Shaping a minibinder for a CHRD domain-containing protein

How does a small helical protein hold on to a surface where greasy side chains lie among polar groups? That is the problem posed by our target, a CHRD domain-containing protein. The site mixes isoleucines and prolines, which gain from being covered, with histidines and exposed backbone, which generally need hydrogen-bond partners when water is stripped away.

Here is the target: MHRMLRLSLLACAALLSAAPLAHAEMIMLKSELKAANEVPPNASTASGAAEASFDTSTKTLTWKVTFSGLSGPPIGAHFHGPSEPGKTAGIVLPFKSPEPPITGAAALTDAQAADLLAGKWYANIHTQANPGGEIRGQMTRQ

And here is our starting binder, 65 residues long: MTFIEFFKELLEEYKDETILAFVFKIIFIRLQRFAKKKGKKSPLDLSEEELDEFADEFKEKLKYF

The two are predicted to dock like this:
């Protein structure tokens, strides 16, 4: 009985100690999507959140975007850039669907990664009432 | 520019189908608003000259999705 318990505890400890190395090269980014951030700002009370992780070794971005309270169904959602807050940019990365939760992954070019990590990408949600965007937020490193 | 030239430029500019489909949604919404501003019930009621005017105006706004 005691030998089987000791072996099980050692196997669990080994599994736990192996896990941390998988995340050594991940950069976390977050955004709060608000109508006040839009260009031009609008009166919508909708809000959203974007979370992303960037793997510097594979140059892969993985994201999740959620939101609620839009004036109507979303007609499009994307990352835009490069742009500072208060300015606009074209679509740099379209999402497959604008329906929340929005999830995806993509490999970035070096130029795209530099812009993203400099805080020059924003998530943007488009609606019929606000075709240029109802809510947006810059993606910022944590 | 003419409305036909405008559509040709869109097809040349936007090769990604997902982006292009989104751009057409935006164009249709703005056409409906433009038609309403001109006192028309539908974009189908716009004249060639009115469509050309829309094309000139909307081309500038394409920069700012």

All the structures and binding effects we discuss are computed, not measured.

At the start, the binder engages through its second helix. Its I19 rests on target I91 and P94, and its F22 sits against target I75, G76, H78, I91 and H126. Further along, binder I26 and I29 meet target P131, and binder R33 hydrogen-bonds to the backbone of target Q128 and A129. Substitutions are always in the binder.

1. We begin with Y64S, in the binder's C-terminal tail, and the modelled interface improves. Tyrosine only grazes target T88, whereas serine hydrogen-bonds to it and nestles against both T88 and A89. Next door, binder F65 gains packing on target H80 and backbone hydrogen bonds with target H80 and A89. The smaller residue may let the tail settle closer. We keep it.

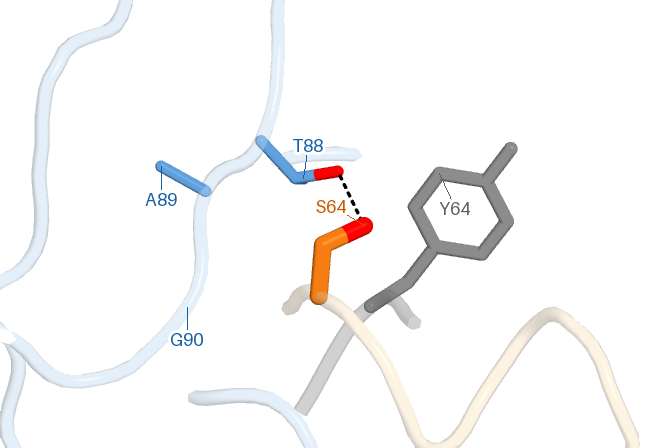
Y64S beside target T88, A89 and G90, with the old side chain gray, the new one orange and target residues blue. Here and below, any dashes link polar atoms that lie close in one sampled model; the description keeps to bonds found in a majority of the models.

2. T18K, early in helix 2, leaves predicted affinity about the same. Threonine brushes target P94, and lysine finds no steady partner, so little appears to be at stake. T18 stays.

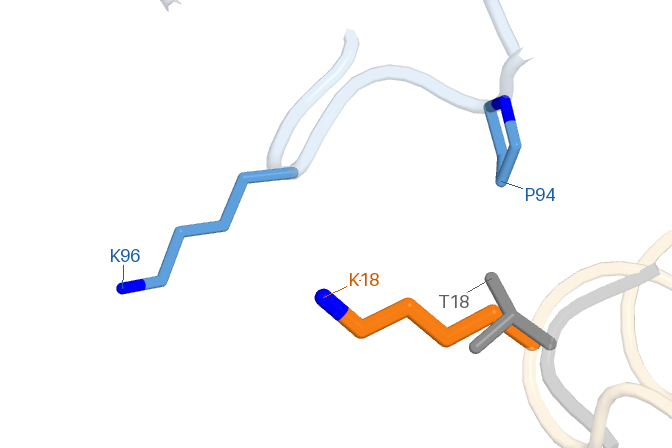
T18K with target P94 and K96.

3. With F65Q, at the end of the tail, the modelled interface deteriorates sharply. Phenylalanine lies against target H80, I91 and H126, while its backbone hydrogen-bonds to target H80 and Y122. The glutamine variant cannot be placed reliably, which suggests that a flexible amide is a poor stand-in for the ring.

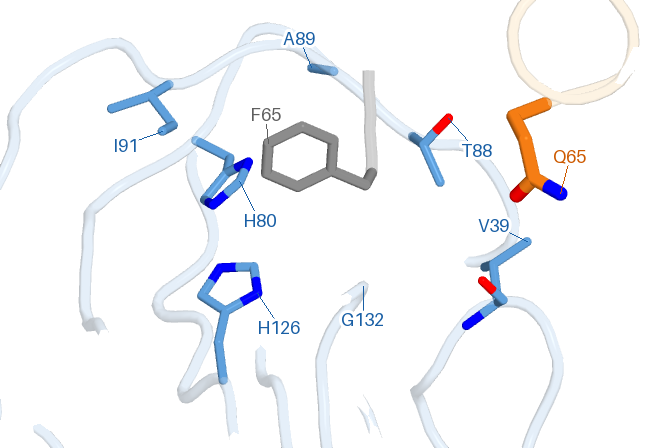
F65Q laid onto the earlier design's pose, near target H80, I91 and H126.

4. I19L, in helix 2, is inferior by the score. Both isomers contact target I91 and P94, but binder K25 loses a hydrogen bond to the backbone of target I75. Moving the side chain's branch point may nudge the helix.

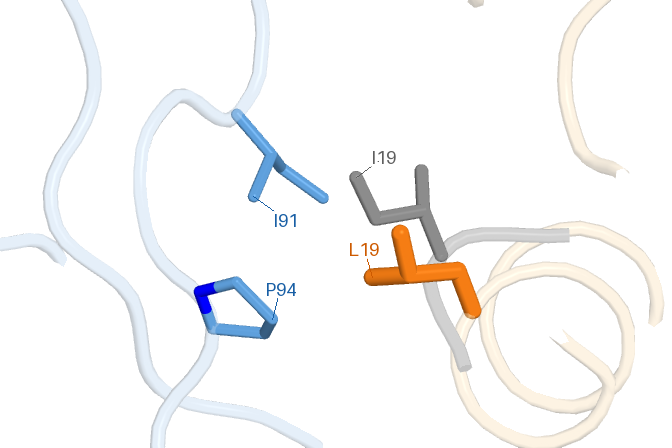
I19L with target I91 and P94.

5. K63E reverses a charge in the tail and is expected to reduce affinity. Either residue only skims the target around G90. The losses fall on the neighbours: binder S64 stops packing against target T88 and A89, and binder F65 against target H80. Perhaps the whole tail shifts.

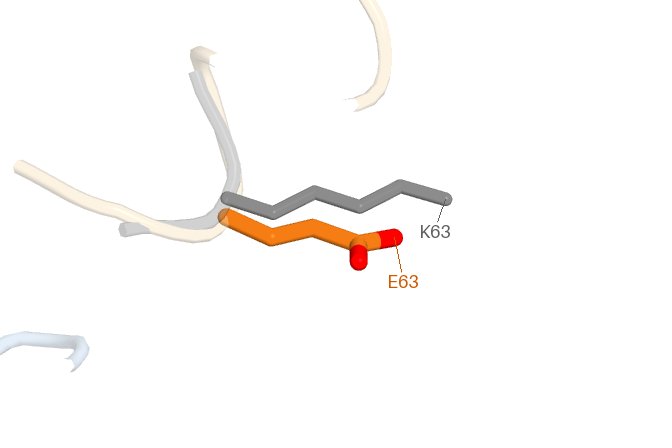
K63E, with no target residue close enough to be drawn.

6. I26V trims one carbon from the middle of helix 2, and the variant is superior by the score. Valine keeps isoleucine's contact with target P131, while the tail gives up hydrogen bonds to target T88 and A89 and packing on H80. These contacts do not explain the gain. V26 joins S64 in the best design so far.

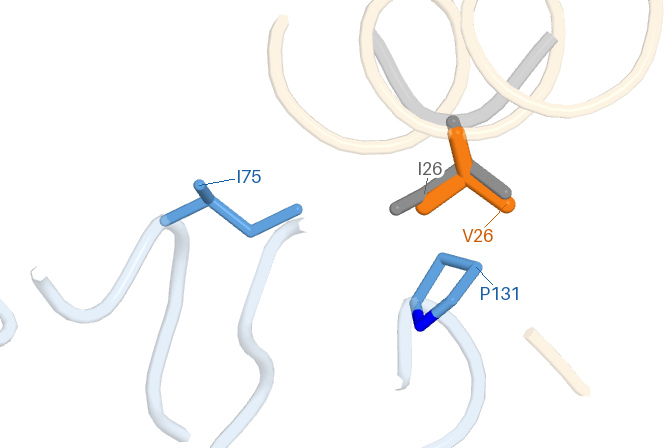
I26V with target I75 and P131.

7. Pairing D16E with V26T is expected to reduce affinity greatly. Beforehand, binder D16, in a loop, grazes target P94, and binder V26 covers target P131; afterwards, no dependable pose emerges. Threonine resembles valine in shape but would bring a hydroxyl to a nonpolar ring. That is a plausible cause, although we cannot separate the two substitutions.

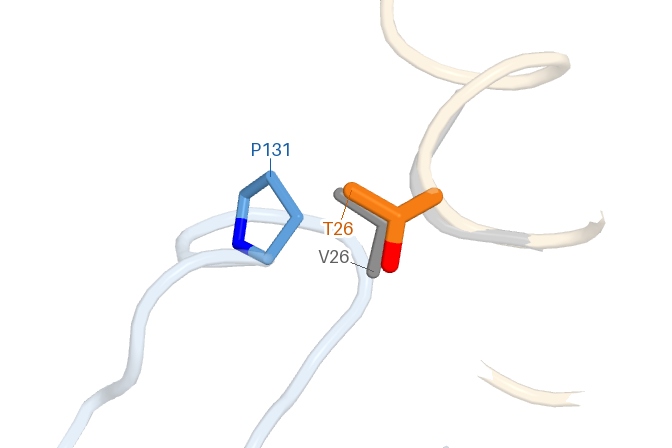
V26T laid onto the earlier design's pose, beside target P131.

8. R30Y, in helix 2, makes no real difference to the score. Arginine hardly reaches target G132, whereas tyrosine leans on target P131, as binder R33 now does too. Aromatic rings often suit proline, yet the added contact brings no clear benefit, and we retain R30.

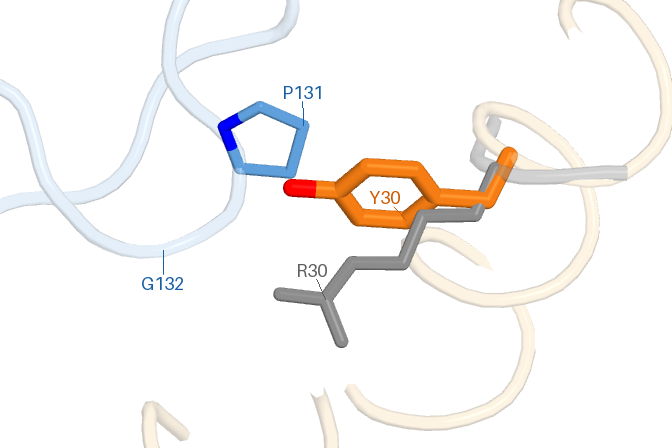
R30Y with target P131 and G132.

9. When T18G and F65W come together, the modelled interface deteriorates. Glycine loses threonine's light touch on target P94 and F95. Tryptophan replaces a now loosely held phenylalanine, packing against target H80 and H126 and making backbone hydrogen bonds with target A89 and Y122. Glycine may weaken the helix, or the larger ring may carry a hidden cost; this variant cannot tell us which.

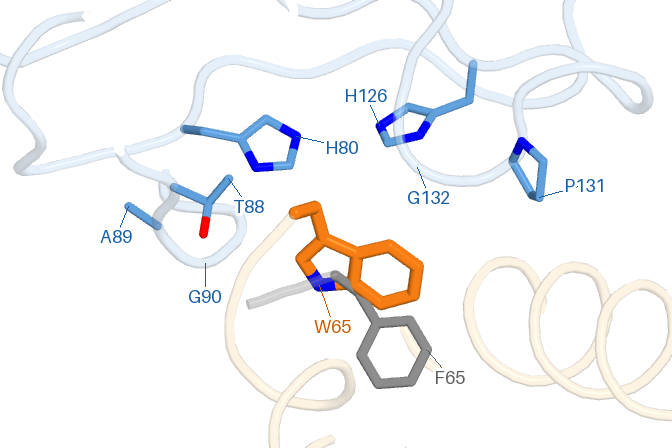
F65W among target H80, A89 and H126.

10. K63E returns, now alongside V26, and is inferior by the score. Where lysine brushes target G90, glutamate makes a backbone-to-backbone hydrogen bond with it. The contacts leave this setback unexplained, but two similar results suggest that the charge reversal is unfavorable.

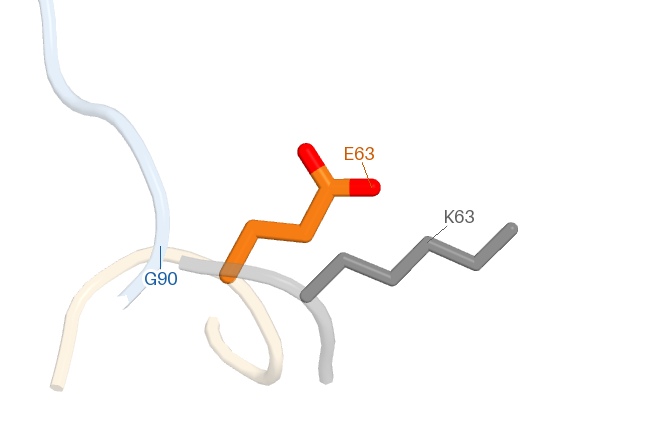
K63E beside target G90.

11. T18K on the V26 design leaves the score essentially level. Faint contacts with target P94 and F95 disappear, and lysine makes no lasting replacement, as we might expect at the rim of an interface.

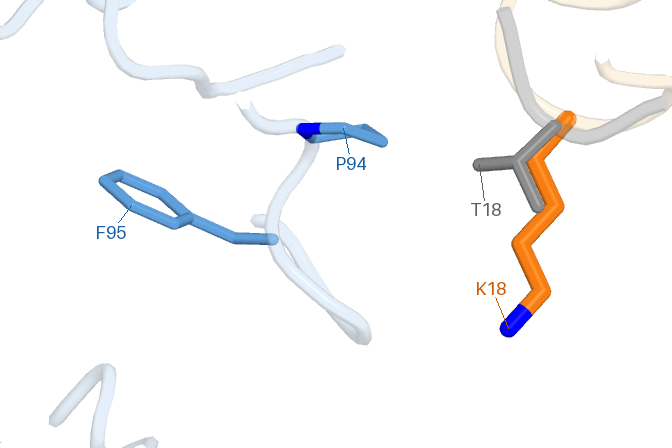
T18K with target P94 and F95.

12. F22I, R30A and R33Q, all in helix 2, give a variant far inferior by the score. It gives up the ring lodged among target I75, G76, H78, I91 and H126, a slight contact with target G132, and the arginine bonded to target Q128 and A129. No trustworthy pose remains. Losing binder F22 or R33 probably matters most, but neither is tested alone.

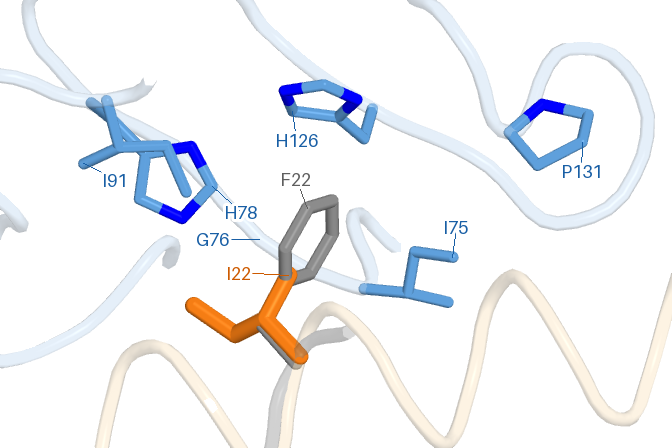
F22I laid onto the earlier design's pose, among target I75, G76, H78, I91 and H126.

13. Together, I19V and L44K are expected to enhance affinity. Valine holds on to target P94 but no longer packs against I91. Binder position 44 lies in a loop, without steady target contact before or after. The shorter valine may fit more easily, or lysine may suit a solvent-facing loop. Both go into the best design so far, with the credit undivided.

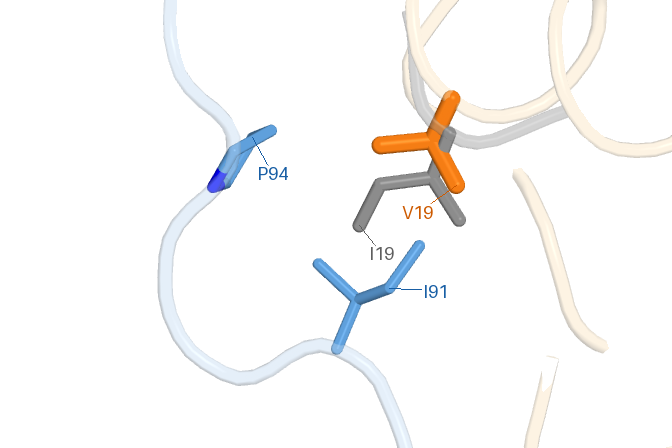
I19V with target I91 and P94.

14. We meet T18K again, this time next to V19, and predicted affinity holds steady. A glancing contact moves from target F95 to K96, and binder S64 gains packing on target T88. Across three backgrounds, then, lysine is tolerated without being adopted.

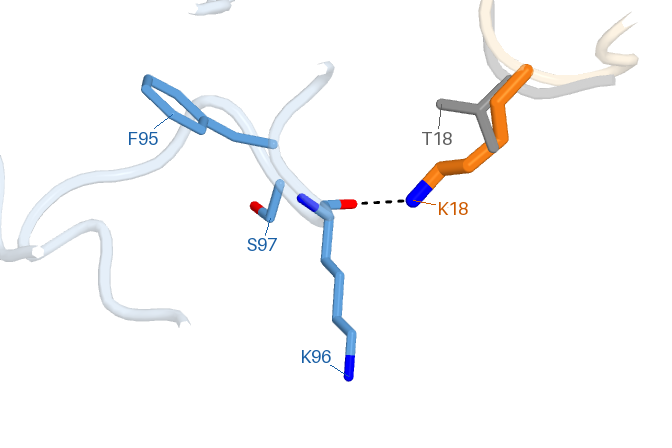
T18K with target F95, K96 and S97.

15. F65Y is about equal by the score. Tyrosine preserves the backbone hydrogen bond to target H80 and adds packing on target P131 and G132. Binder K25 and R33 also pick up target I75 and P131, respectively. A similar ring seems acceptable here, but F65 stays.

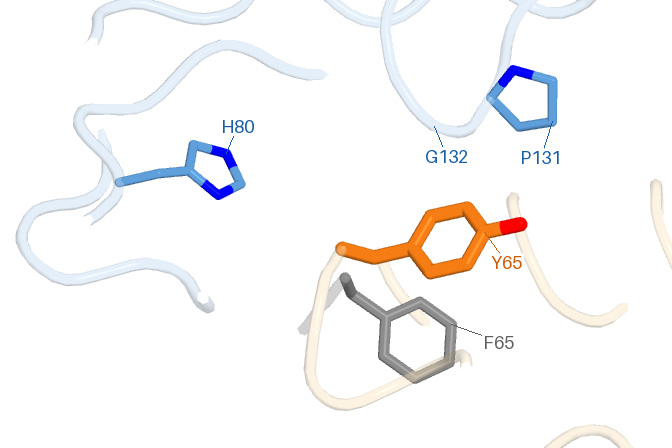
F65Y with target H80, P131 and G132.

16. With F22D and F65M, the modelled interface deteriorates severely. Aspartate touches and hydrogen-bonds to target H78 but loses the ring's contacts with target I75, G76, I91 and H126. Methionine, meanwhile, gains packing on target H80, I91 and H126, and its backbone bonds to A89 and N124 instead of H80. The likelier culprit is therefore a small, charged group in a partly nonpolar site, though the pairing leaves this unproven.

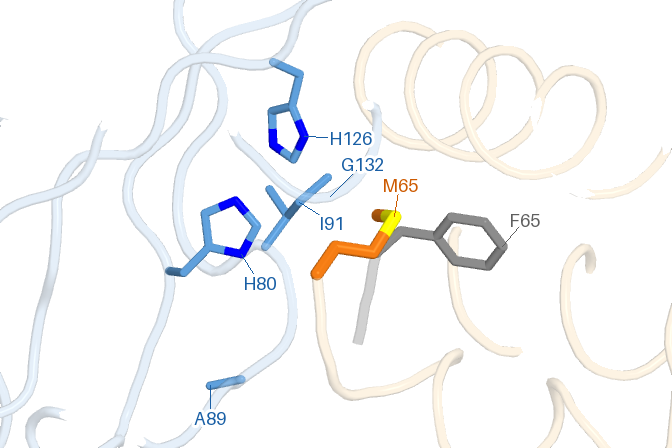
F65M among target H80, A89, I91 and H126.

17. E13Y, R30Y and E60D arrive together, and the modelled interface improves. Binder positions 13 and 60, in helices 1 and 3, have no steady target contact in either form. Replacing arginine's light touch, Y30 lies on target P131 and hydrogen-bonds to the backbone of G132. Binder R33 also gains target P131, while binder F65 loses its bond to target H80. Since R30Y alone is neutral in an earlier background, the gain may depend on its companions or on the intervening substitutions. We keep all three.

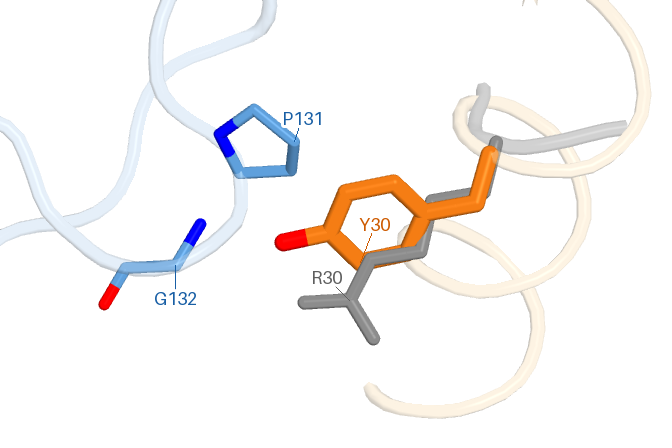
R30Y with target P131 and G132.

18. F24L, in helix 2, leaves the modelled interface about as good as before. Neither side chain steadily engages the target, so this position probably faces away from it. Binder K25 gains contact with target I75, but the best design so far stands.

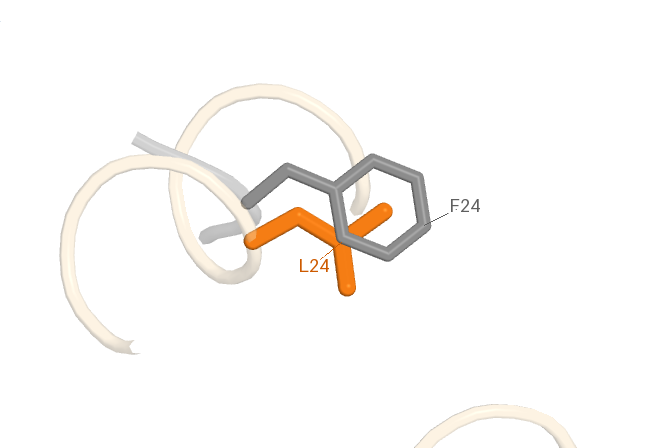
F24L, with no target residue close enough to be drawn.

The best design overall is variant 17, which carries E13Y, I19V, I26V, R30Y, L44K, E60D and Y64S. It is far superior to the start by the score, and its interface is predicted with confidence.

Here is its sequence: MTFIEFFKELLEYYKDETVLAFVFKVIFIYLQRFAKKKGKKSPKDLSEEELDEFADEFKDKLKSF

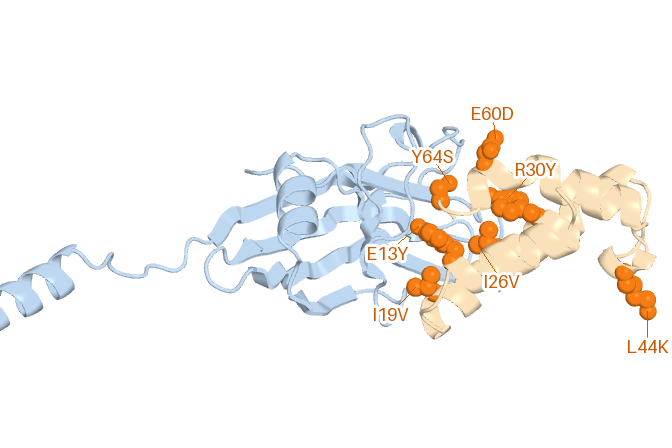
The whole final complex, with the target pale blue, the binder pale orange and side chains that differ from the start as orange spheres.

So what does this target want? The predictions favor a helix that presents phenylalanine at binder position 22 to the patch around target H78, I91 and H126. They favor compact, nonpolar valines on either side, at 19 against target P94 and at 26 against target P131, although only V26 is tested alone. Binder I29, Y30 and R33 gather around that same P131, with the last two supplying hydrogen bonds to the target's loop backbone. In the tail, the preference is for a small serine at 64, lysine over glutamate at 63, and phenylalanine or tyrosine at 65, even though that ring has no firm contact in the final model.

The predictions argue against leucine at 19 and glutamine at 65. On the less direct evidence of combined substitutions, they also warn against removing the ring at 22, making 26 polar or giving up the arginine at 33.